The starting design is an 86-residue minibinder against a DUF3577 domain-containing protein from Gammaproteobacteria. All structures and binding changes described here are computed predictions, with nothing measured at the bench.

Target sequence: MTQTTQNTHFDLHITGFGFFNRIRKVELRKGQPYWAVTIAACRGDEGQKTYFDCSVVGTEAKALFDTHLSSVNKDDTVTASFKLGDLYPETFVHGSGEKQGQTGVCLKARLLKITYLKVNGNIVFQSSPQAADVPAQPVQTAA

Starting binder sequence: GYDLLSVDTLTFSPDSTLQILTLEDKETKSKLDIFVWFRNGEIRSVHATQGSNNKDKKVTEEDAEEGLKVAREYYEDDDLKIKILN

Here is the predicted structure of the unmutated complex.
């Protein structure tokens, strides 16, 4: 018996850093409710973001949502580093507004893991120690 | 002006690191985040953000310039440039 029998399927994961928006608990008629989140992932050098509409599926990630994010509203700031899986695009037709009748695209994924979580300036979770690859230096005294 | 409250370091790979400087305005107590991305040991980008979904709390050009002063002092690098990430 080997410990390598933990099978993996094709692993296609995204790791990144960004903001958690539109945190909401989705109620189901049957089954347990689940957390959903829109992740605005930082990309590029010009302040661009890519948006992922996610369900929260990782056991530890669910616990972090239950513990730290259940009361978050639109005025709160949540930043995180994360791992996503099961990415796929979903099309829809705009039902109203300037783009009515046009096809839109939503990127959907599953939030598997959170490795850093900060709520309104307070770190509430971090899974590993920081590596210091920038010299530690004191802040200069104010003039 | 802004006080530097904390610096957080996130390492994504040996050659890719993010430092997050958390700043607080001395008068208003408003928070400002400075994201400093390192690639291959060098700073590649510096962004000012509040990271809020509140459309009324956008980072101004003045906020970014004050945050830049803190970053330049912390890193001892007067050549840093900053962009706004809203």
């Amino acid at each position: 018996m080997t410990q390598t029998t933990q099978n993996t399927h094709f692993d296609l994961h995204i790791t990144g850093f960004g903001f958690f928006n539109r945190i909401r608990k989705v109620e189901l008629r049957k089954g347990q409710p689940y957390w959903a989140v829109t992740i605005a992932a930082c990309r590029g050098d010009e302040g661009q973001k890519t948006y992922f509409d996610c369900s929260v599926v990782g056991t530890e990630a669910k616990a972090l949502f239950d513990t730290h994010l259940s009361s978050v509203n639109k005025d709160d700031t949540v930043t995180a580093s994360f791992k996503l899986g099961d990415l796929y695009p979903e099309t829809f037709v705009h039902g109203s507004g300037e783009k009515q009748g046009q096809t839109g695209v939503c990127l959907k994924a599953r939030l598997l893991k959170i490795t850093y979580l900060k709520v309104n300036g307070n770190i509430v979770f971090q899974s590993s120690p920081q590596a210091a690859d920038v010299p530690a230096q004191p802040v200069q005294t104010a003039a | 002006g802004y006080d530097l409250l904390s610096v957080d370091t996130l390492t994504f790979s040996p050659d890719s690191t993010l430092q997050i400087l958390t700043l607080e305005d001395k008068e208003t107590k408003s928070k400002l985040d400075i994201f400093v991305w390192f690639r291959n040991g060098e700073i590649r980008s510096v962004h000012a953000t509040q990271g809020s979904n509140n459309k009324d709390k956008k980072v101004t050009e003045e906020d970014a310039e004050e945050g830049l002063k803190v970053a330049r002092e912390y890193y001892e690098d007067d050549d840093l440039k900053i962009k706004i990430l809203n």

The binder lays its β-strands across those of the target. Its Leu10, Phe12, Leu18, Ile20 and Phe35 gather around target Phe17, forming a hydrophobic patch that extends to target Phe19 and Tyr116. Around this patch, binder Asp8 hydrogen-bonds to target Tyr116, binder Thr22 and Asp33 engage target Lys118, and binder Arg44 and Lys83 form salt bridges with target Asp45 and Glu46. The loop after the binder's fourth strand reaches target Asn21, Lys74 and Asp75.

Each design below mutates the parent, meaning the best binder so far, and is compared with it.

## Design 1: positions 19 and 83

When introduced into the starting binder, Gln19Phe/Lys83Phe is predicted to impair binding. Binder Gln19 has no stable partner on the target, whereas Lys83 pairs with target Glu46. Phenylalanine cannot keep that salt bridge, a plausible cost, but the mutant cannot be placed reliably and either mutation may be responsible.

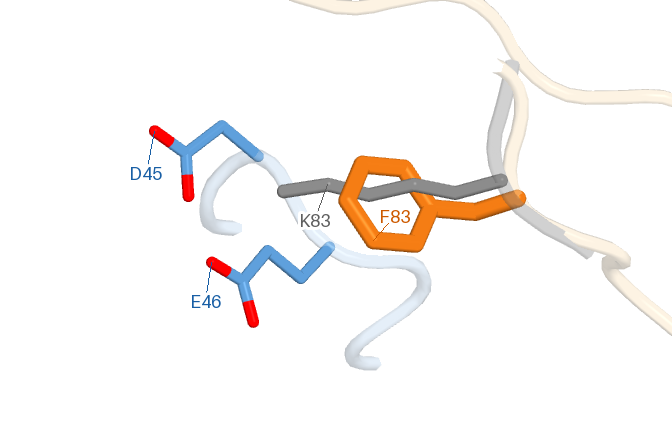
Lys83Phe beside target Asp45 and Glu46, with the old side chain in gray, the new one in orange and target residues in blue. Each close-up shows one of several predicted models, with close polar atoms joined by dashes; a bond that most other predictions lack is treated as absent in the text.

## Design 2: positions 20 and 52

Computationally, the binder carrying Ile20Arg/Ser52Gln binds far less well than the parent. Binder Ile20 rests against target Phe17 and Tyr116, while Ser52 only grazes the target loop around Asp75. No dependable pose emerges. Putting a charge into the hydrophobic patch, where it would have to shed water, seems the likelier cause.

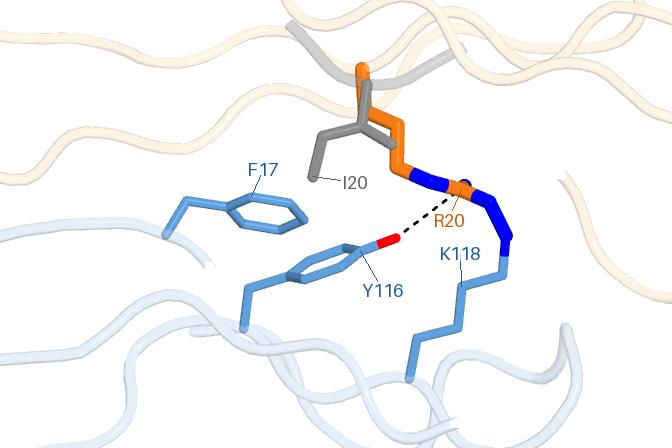
Ile20Arg with target Phe17, Tyr116 and Lys118.

## Design 3: positions 11 and 53

In this binder, Thr11Pro/Asn53Ser sharply reduces predicted binding. In the parent, Asn53 hydrogen-bonds to target Asn21 and lies against target Lys74. Binder Thr11 makes no lasting contact, but proline lacks a backbone NH and could distort the strand carrying Leu10 and Phe12. The model finds no convincing arrangement, so the two effects cannot be separated.

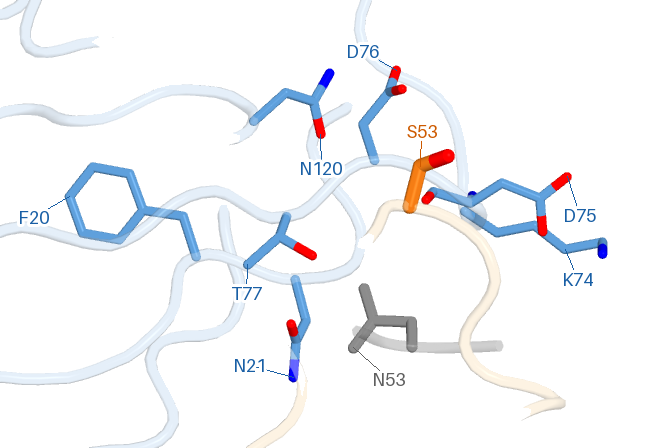
Asn53Ser laid onto the parent's pose, near target Asn21, Lys74 and Asp75.

## Design 4: positions 10 and 18

Introducing Leu10Phe/Leu18Lys is expected to weaken binding. Both binder leucines touch target Phe17, and Leu10 also meets target Tyr116. Phenylalanine may crowd this patch and lysine adds a charge to it, although the mutant's placement is too uncertain to confirm either problem.

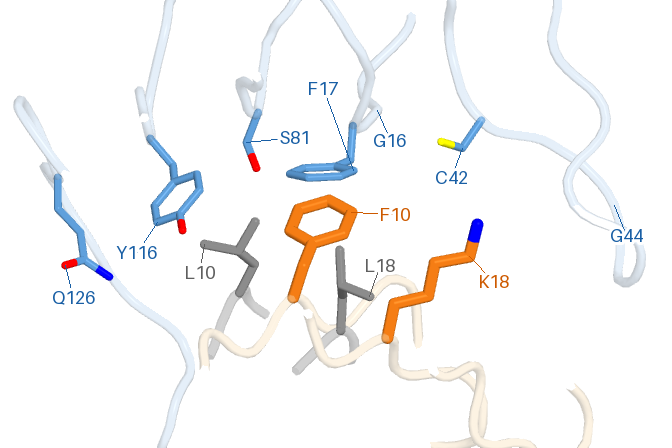
Leu10Phe/Leu18Lys with target residues including Phe17, Cys42 and Tyr116.

## Design 5: positions 38 and 51

In the model, the binder carrying Phe38Leu/Gly51Met binds better than the parent. Binder position 38 has no steady contact before or after. The pose shifts, and the backbone hydrogen bond to target Thr77 passes from binder Gln50 to Met51. Binder Ser52 gains a backbone bond with target Gly121, binder Asn53 trades its packing against target Asn21 and Lys74 for Asn120, and binder Phe12 reaches target Gly16.

Replacing a flexible glycine may settle the loop, though Leu38 could contribute through the fold. This design becomes the parent.

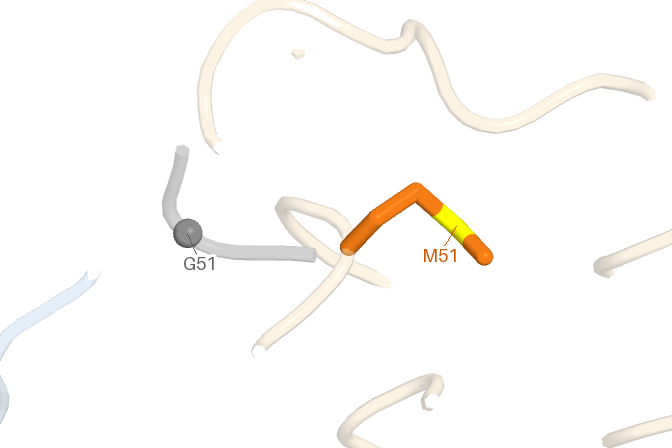
Gly51Met, with the old binder laid onto the new pose and no target residue near enough to be drawn.

## Design 6: positions 31 and 55

Lys31Ser/Lys55Asp greatly reduces computed binding. In the parent, Lys31 contacts target Gly121 and Asn122, while Lys55 hydrogen-bonds to target Asn21 and runs along target Asp75, Asp76 and Thr77. The mutant has no reliable pose. An aspartate is probably repelled by that acidic loop, and serine may be too short to replace binder Lys31.

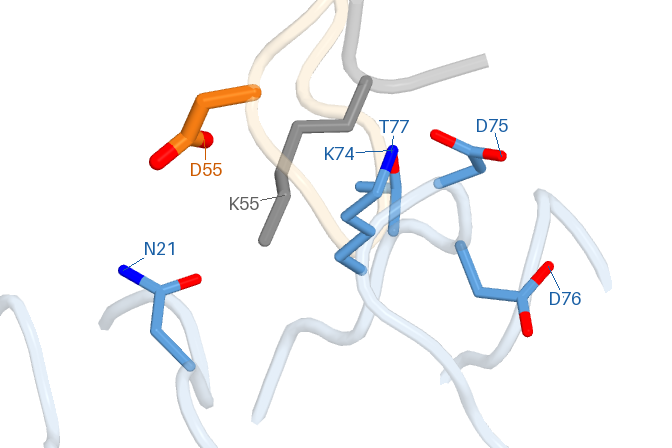
Lys55Asp laid onto the parent's pose, near target Asn21, Asp75, Asp76 and Thr77.

## Design 7: positions 53 and 55

When introduced into the parent, Asn53Asp/Lys55Pro impairs predicted binding. Neither new residue holds on to the target, and in the shifted pose binder Ser52 loses its bond to target Gly121. Proline removes both a positive charge and a backbone donor, while aspartate adds negative charge near an acidic surface, so both could loosen the loop.

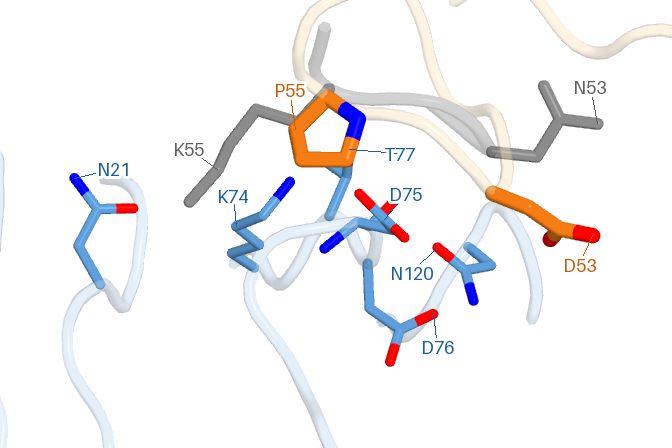
Asn53Asp/Lys55Pro with target Asn21, Asn120 and the loop from Lys74 to Thr77.

## Design 8: positions 20 and 85

Computationally, the binder carrying Ile20Tyr/Leu85Tyr binds comparably to the parent. Binder Tyr20 keeps the contacts with target Phe17 and Tyr116, reaches target Lys118 and hydrogen-bonds to target Thr79. Binder Tyr85 sits on target Gly47 as leucine does. As the pose moves, the salt bridge with target Lys118 passes from binder Asp33 to Asp8, and the backbone bond to target Gly121 disappears. Gains and losses appear to cancel, and the parent is kept.

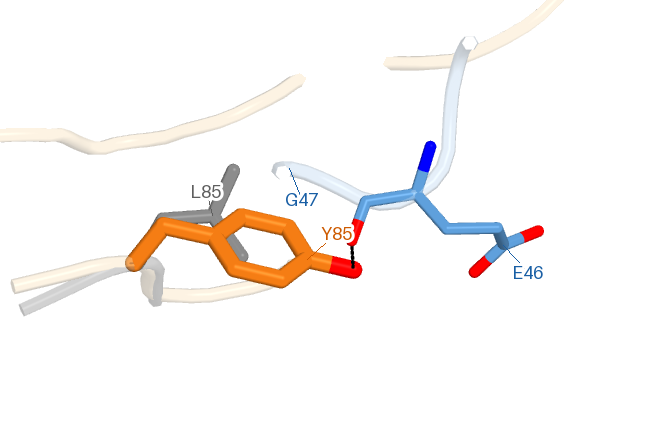
Leu85Tyr near target Glu46 and Gly47, with the old binder laid onto the new pose.

## Design 9: positions 10 and 55

In this binder, Leu10Val/Lys55Pro reduces modelled binding. The shorter Val10 still touches target Tyr116 but no longer reaches Phe17, and binder Pro55 again loses the lysine's contacts. The binder shifts, forming new hydrogen bonds to target Asp76, Thr77 and Gln126 while giving up those to Tyr116 and Gly121. The new bonds apparently do not make up for the losses.

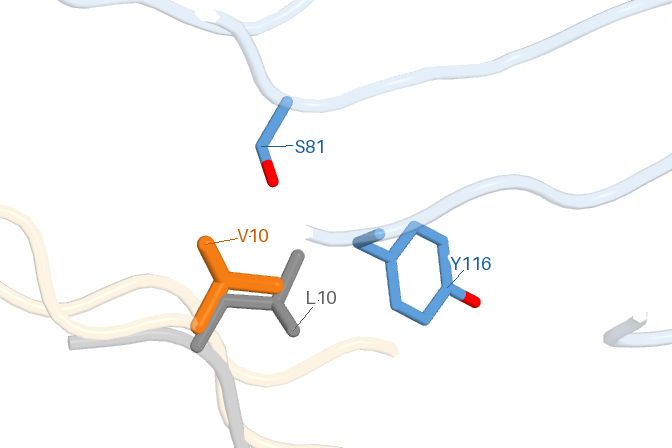
Leu10Val near target Ser81 and Tyr116, with the old binder laid onto the new pose.

## Design 10: positions 45 and 56

Adding Ser45Asn/Asp56Ile is predicted to impair binding. The local contacts do not explain this: binder Asn45 gains a hydrogen bond to target Asp45, and binder Ile56 replaces a like-charge approach to target Asp75 with packing. The cost may lie in the accompanying shift, which breaks hydrogen bonds from binder Asp8, His47 and Met51 to target Tyr116, Asp45 and Thr77, respectively.

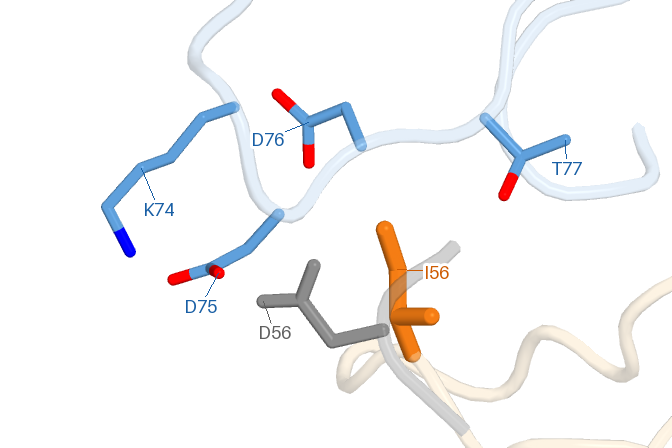
Asp56Ile beside target Lys74 to Thr77, with the old binder laid onto the new pose.

## Design 11: positions 22 and 85

The binder carrying Thr22Gln/Leu85Trp is computed to bind much worse than the parent. Binder Thr22 hydrogen-bonds to target Lys118, and binder Leu85 lies against target Gly47. Both replacements are larger and may not fit, but without a trustworthy pose this remains an inference.

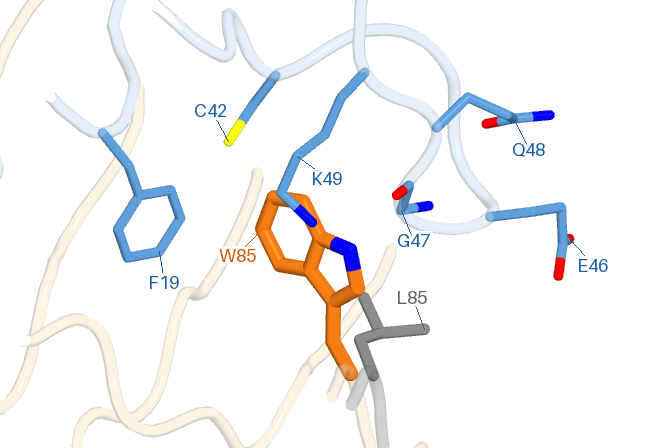
Leu85Trp laid onto the parent's pose, near target Phe19, Gly47 and Lys49.

## Design 12: positions 52 and 83

Ser52Tyr/Lys83Tyr lowers predicted binding. Binder Tyr52 lies across target Thr77, Asn120 and Gly121 but lacks serine's backbone bond, and binder Tyr83 touches target Glu46 without a salt bridge. The binder loop also exchanges hydrogen bonds, losing the one from its Lys55 to target Asn21. Aromatic packing seems a poor substitute for these polar links.

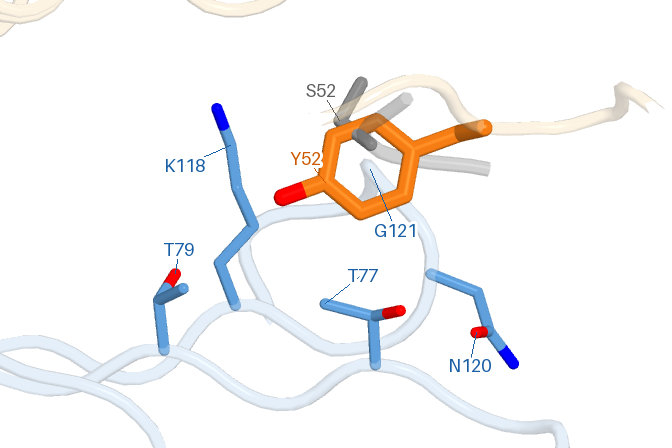
Ser52Tyr near target Thr77, Asn120 and Gly121, with the old binder laid onto the new pose.

## Design 13: positions 33 and 35

When introduced into the parent, Asp33Gln/Phe35Trp is expected to impair binding severely. Binder Asp33 pairs with target Lys118, and binder Phe35 nestles among target Phe17, Phe19 and Cys42. Glutamine removes the charge, and tryptophan may overfill the aromatic site. Either could explain why the model cannot place this design with confidence.

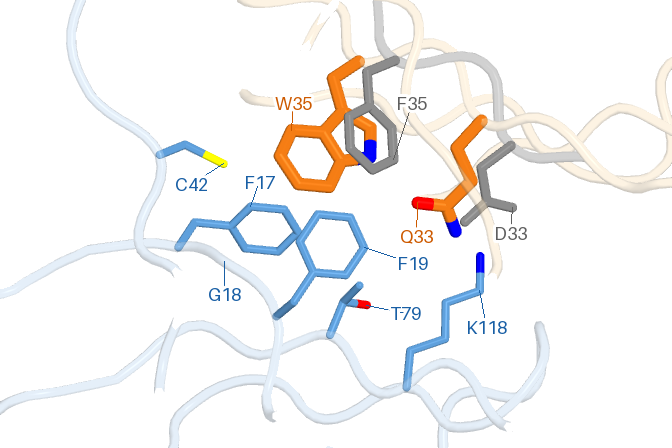
Asp33Gln/Phe35Trp with target Phe17, Phe19, Cys42 and Lys118.

## Design 14: positions 31 and 45

In the model, the binder carrying Lys31Asn/Ser45His binds about as well as the parent. Binder Asn31 stays on the same target turn, now through Asn120 and Gly121, while binder His45 finds no stable partner. In the shifted pose, binder Thr49 gains contacts with target Phe19 and Lys49, perhaps offsetting the backbone bonds lost by binder Met51 and Ser52. Neither mutation is carried forward.

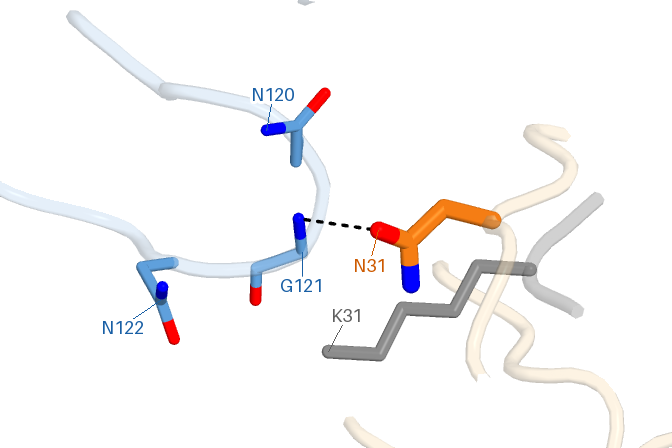
Lys31Asn with target Asn120, Gly121 and Asn122.

## Design 15: positions 33 and 51

In this binder, Asp33Glu/Met51Gln reduces computed binding. Glu33 preserves the salt bridge to target Lys118, but binder Gln51 loses the backbone bond to target Thr77 and only brushes Gly121. Binder Ser52 and Lys55 also lose hydrogen bonds. A loosened loop is the likely cost, though either mutation could drive the shift.

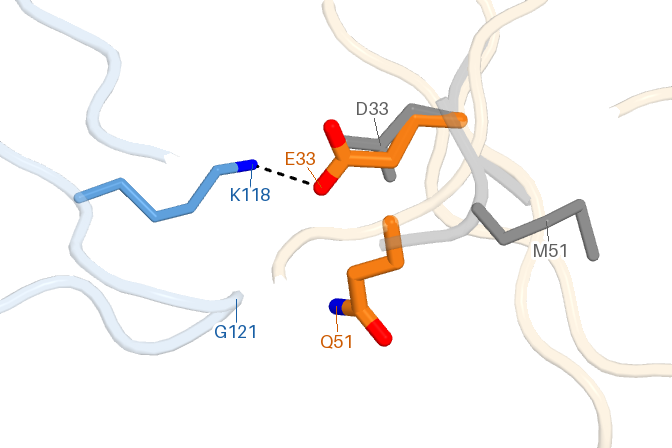
Asp33Glu/Met51Gln near target Lys118 and Gly121, with the old binder laid onto the new pose.

## Design 16: positions 6 and 50

Introducing Ser6Gln/Gln50Asn improves predicted binding. The new side chains explain little: binder Gln6 just reaches target Ile123, and position 50 exchanges packing against target Phe19 for a glancing contact with Thr77. The benefit may come from the altered pose, in which binder Met51 settles against target Thr77 and Lys118 and binder His47 against target Gly47, even as some hydrogen bonds are lost. This design becomes the parent.

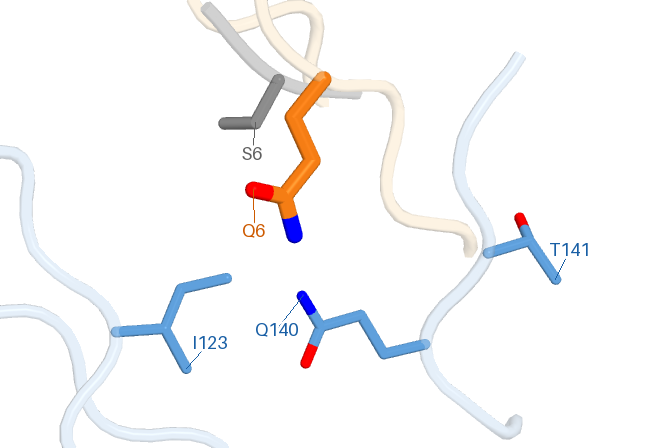
Ser6Gln with target Ile123, Gln140 and Thr141.

## Design 17: positions 20 and 85

Computationally, the binder carrying Ile20Trp/Leu85Tyr binds far more weakly than the parent. Binder Ile20 covers target Phe17 and Tyr116, and Leu85 now lies against target Phe19, Gly47 and Lys49. No credible pose is found. Since tyrosines at both positions are tolerated in design 8, the bulkier tryptophan is the main suspect, but this parent may also leave less room for Tyr85.

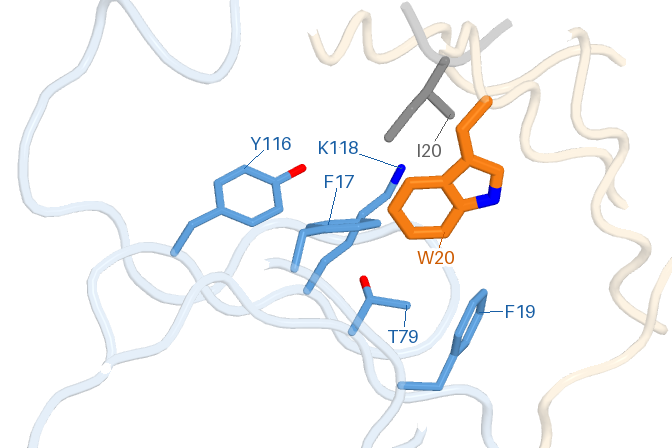
Ile20Trp with target Phe17, Phe19, Thr79, Tyr116 and Lys118.

## Design 18: positions 53 and 67

Asn53Ser/Gly67Ala boosts predicted binding. Binder Ser53 keeps the contact with target Asn120. Binder Ala67 has no steady target contact, but alanine favors a helix more than glycine does and may stabilize the one it sits in. Binder Phe12 gains packing with target Thr15 and binder Lys55 bonds to the backbone of target Lys74, while some contacts with target Gly47 and Lys49 lapse.

Both mutations are kept. Asn53Ser also appears in design 3, which casts suspicion on Thr11Pro there, although position 53 has different partners in that parent.

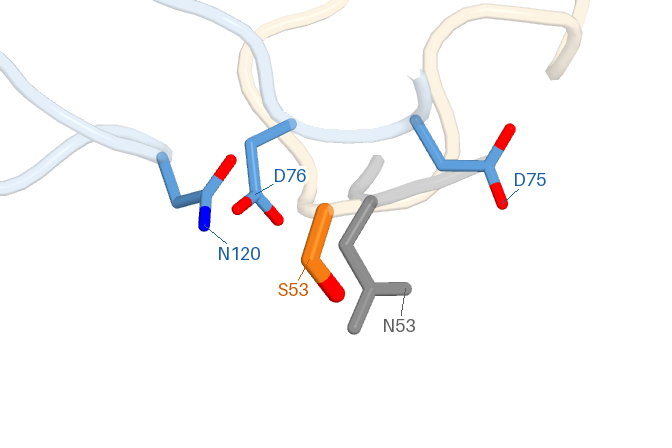
Asn53Ser with target Asp75, Asp76 and Asn120.

## The resulting binder and what the target favors

Design 18 is the best overall. It carries Ser6Gln/Phe38Leu/Gln50Asn/Gly51Met/Asn53Ser/Gly67Ala, has a confidently modelled interface and is predicted to bind far better than the starting design.

Final binder sequence: GYDLLQVDTLTFSPDSTLQILTLEDKETKSKLDIFVWLRNGEIRSVHATNMSSNKDKKVTEEDAEEALKVAREYYEDDDLKIKILN

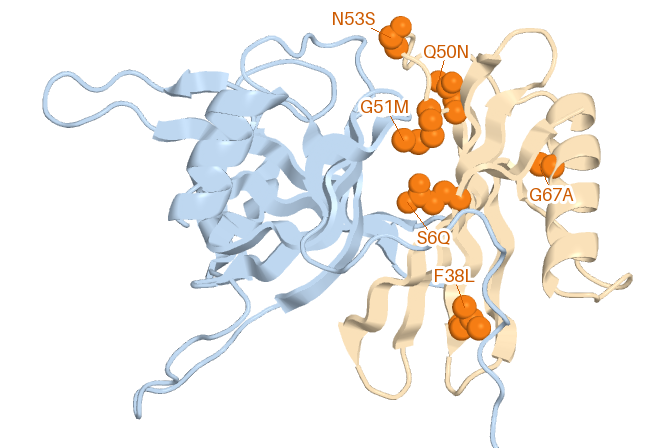
The final complex, with the target in pale blue, the binder in pale orange and side chains that differ from the start as orange spheres.

The predictions favor a hydrophobic surface over target Phe17, Phe19 and Tyr116, supplied by binder Leu10, Phe12, Leu18, Ile20, Phe35, Trp37 and Leu85. Around it they favor matched polar partners: binder Asp8 for target Tyr116, Thr22 and an acidic residue 33 for target Lys118, and basic residues 44 and 83 for target Asp45 and Glu46. In the binder loop, Met51 provides a long nonpolar side chain against target Thr77, Thr79 and Lys118, serines at 52 and 53 keep small polar groups beside it, and Lys55 holds target Asn21 and the acidic loop at Asp75.

Because the mutations come in pairs, rules for single positions are tentative. Predicted binding falls in designs that put charge or extra tryptophan into the hydrophobic surface, swap Leu10 for a larger or smaller residue, replace Lys55 or Lys83, or place proline in the first strand. Added contacts alone are a poor guide. Every predicted gain leaves the hydrophobic patch and the salt-bridging residues unmutated, and pairs a change within binder positions 50 to 53 with one that has little or no contact with the target.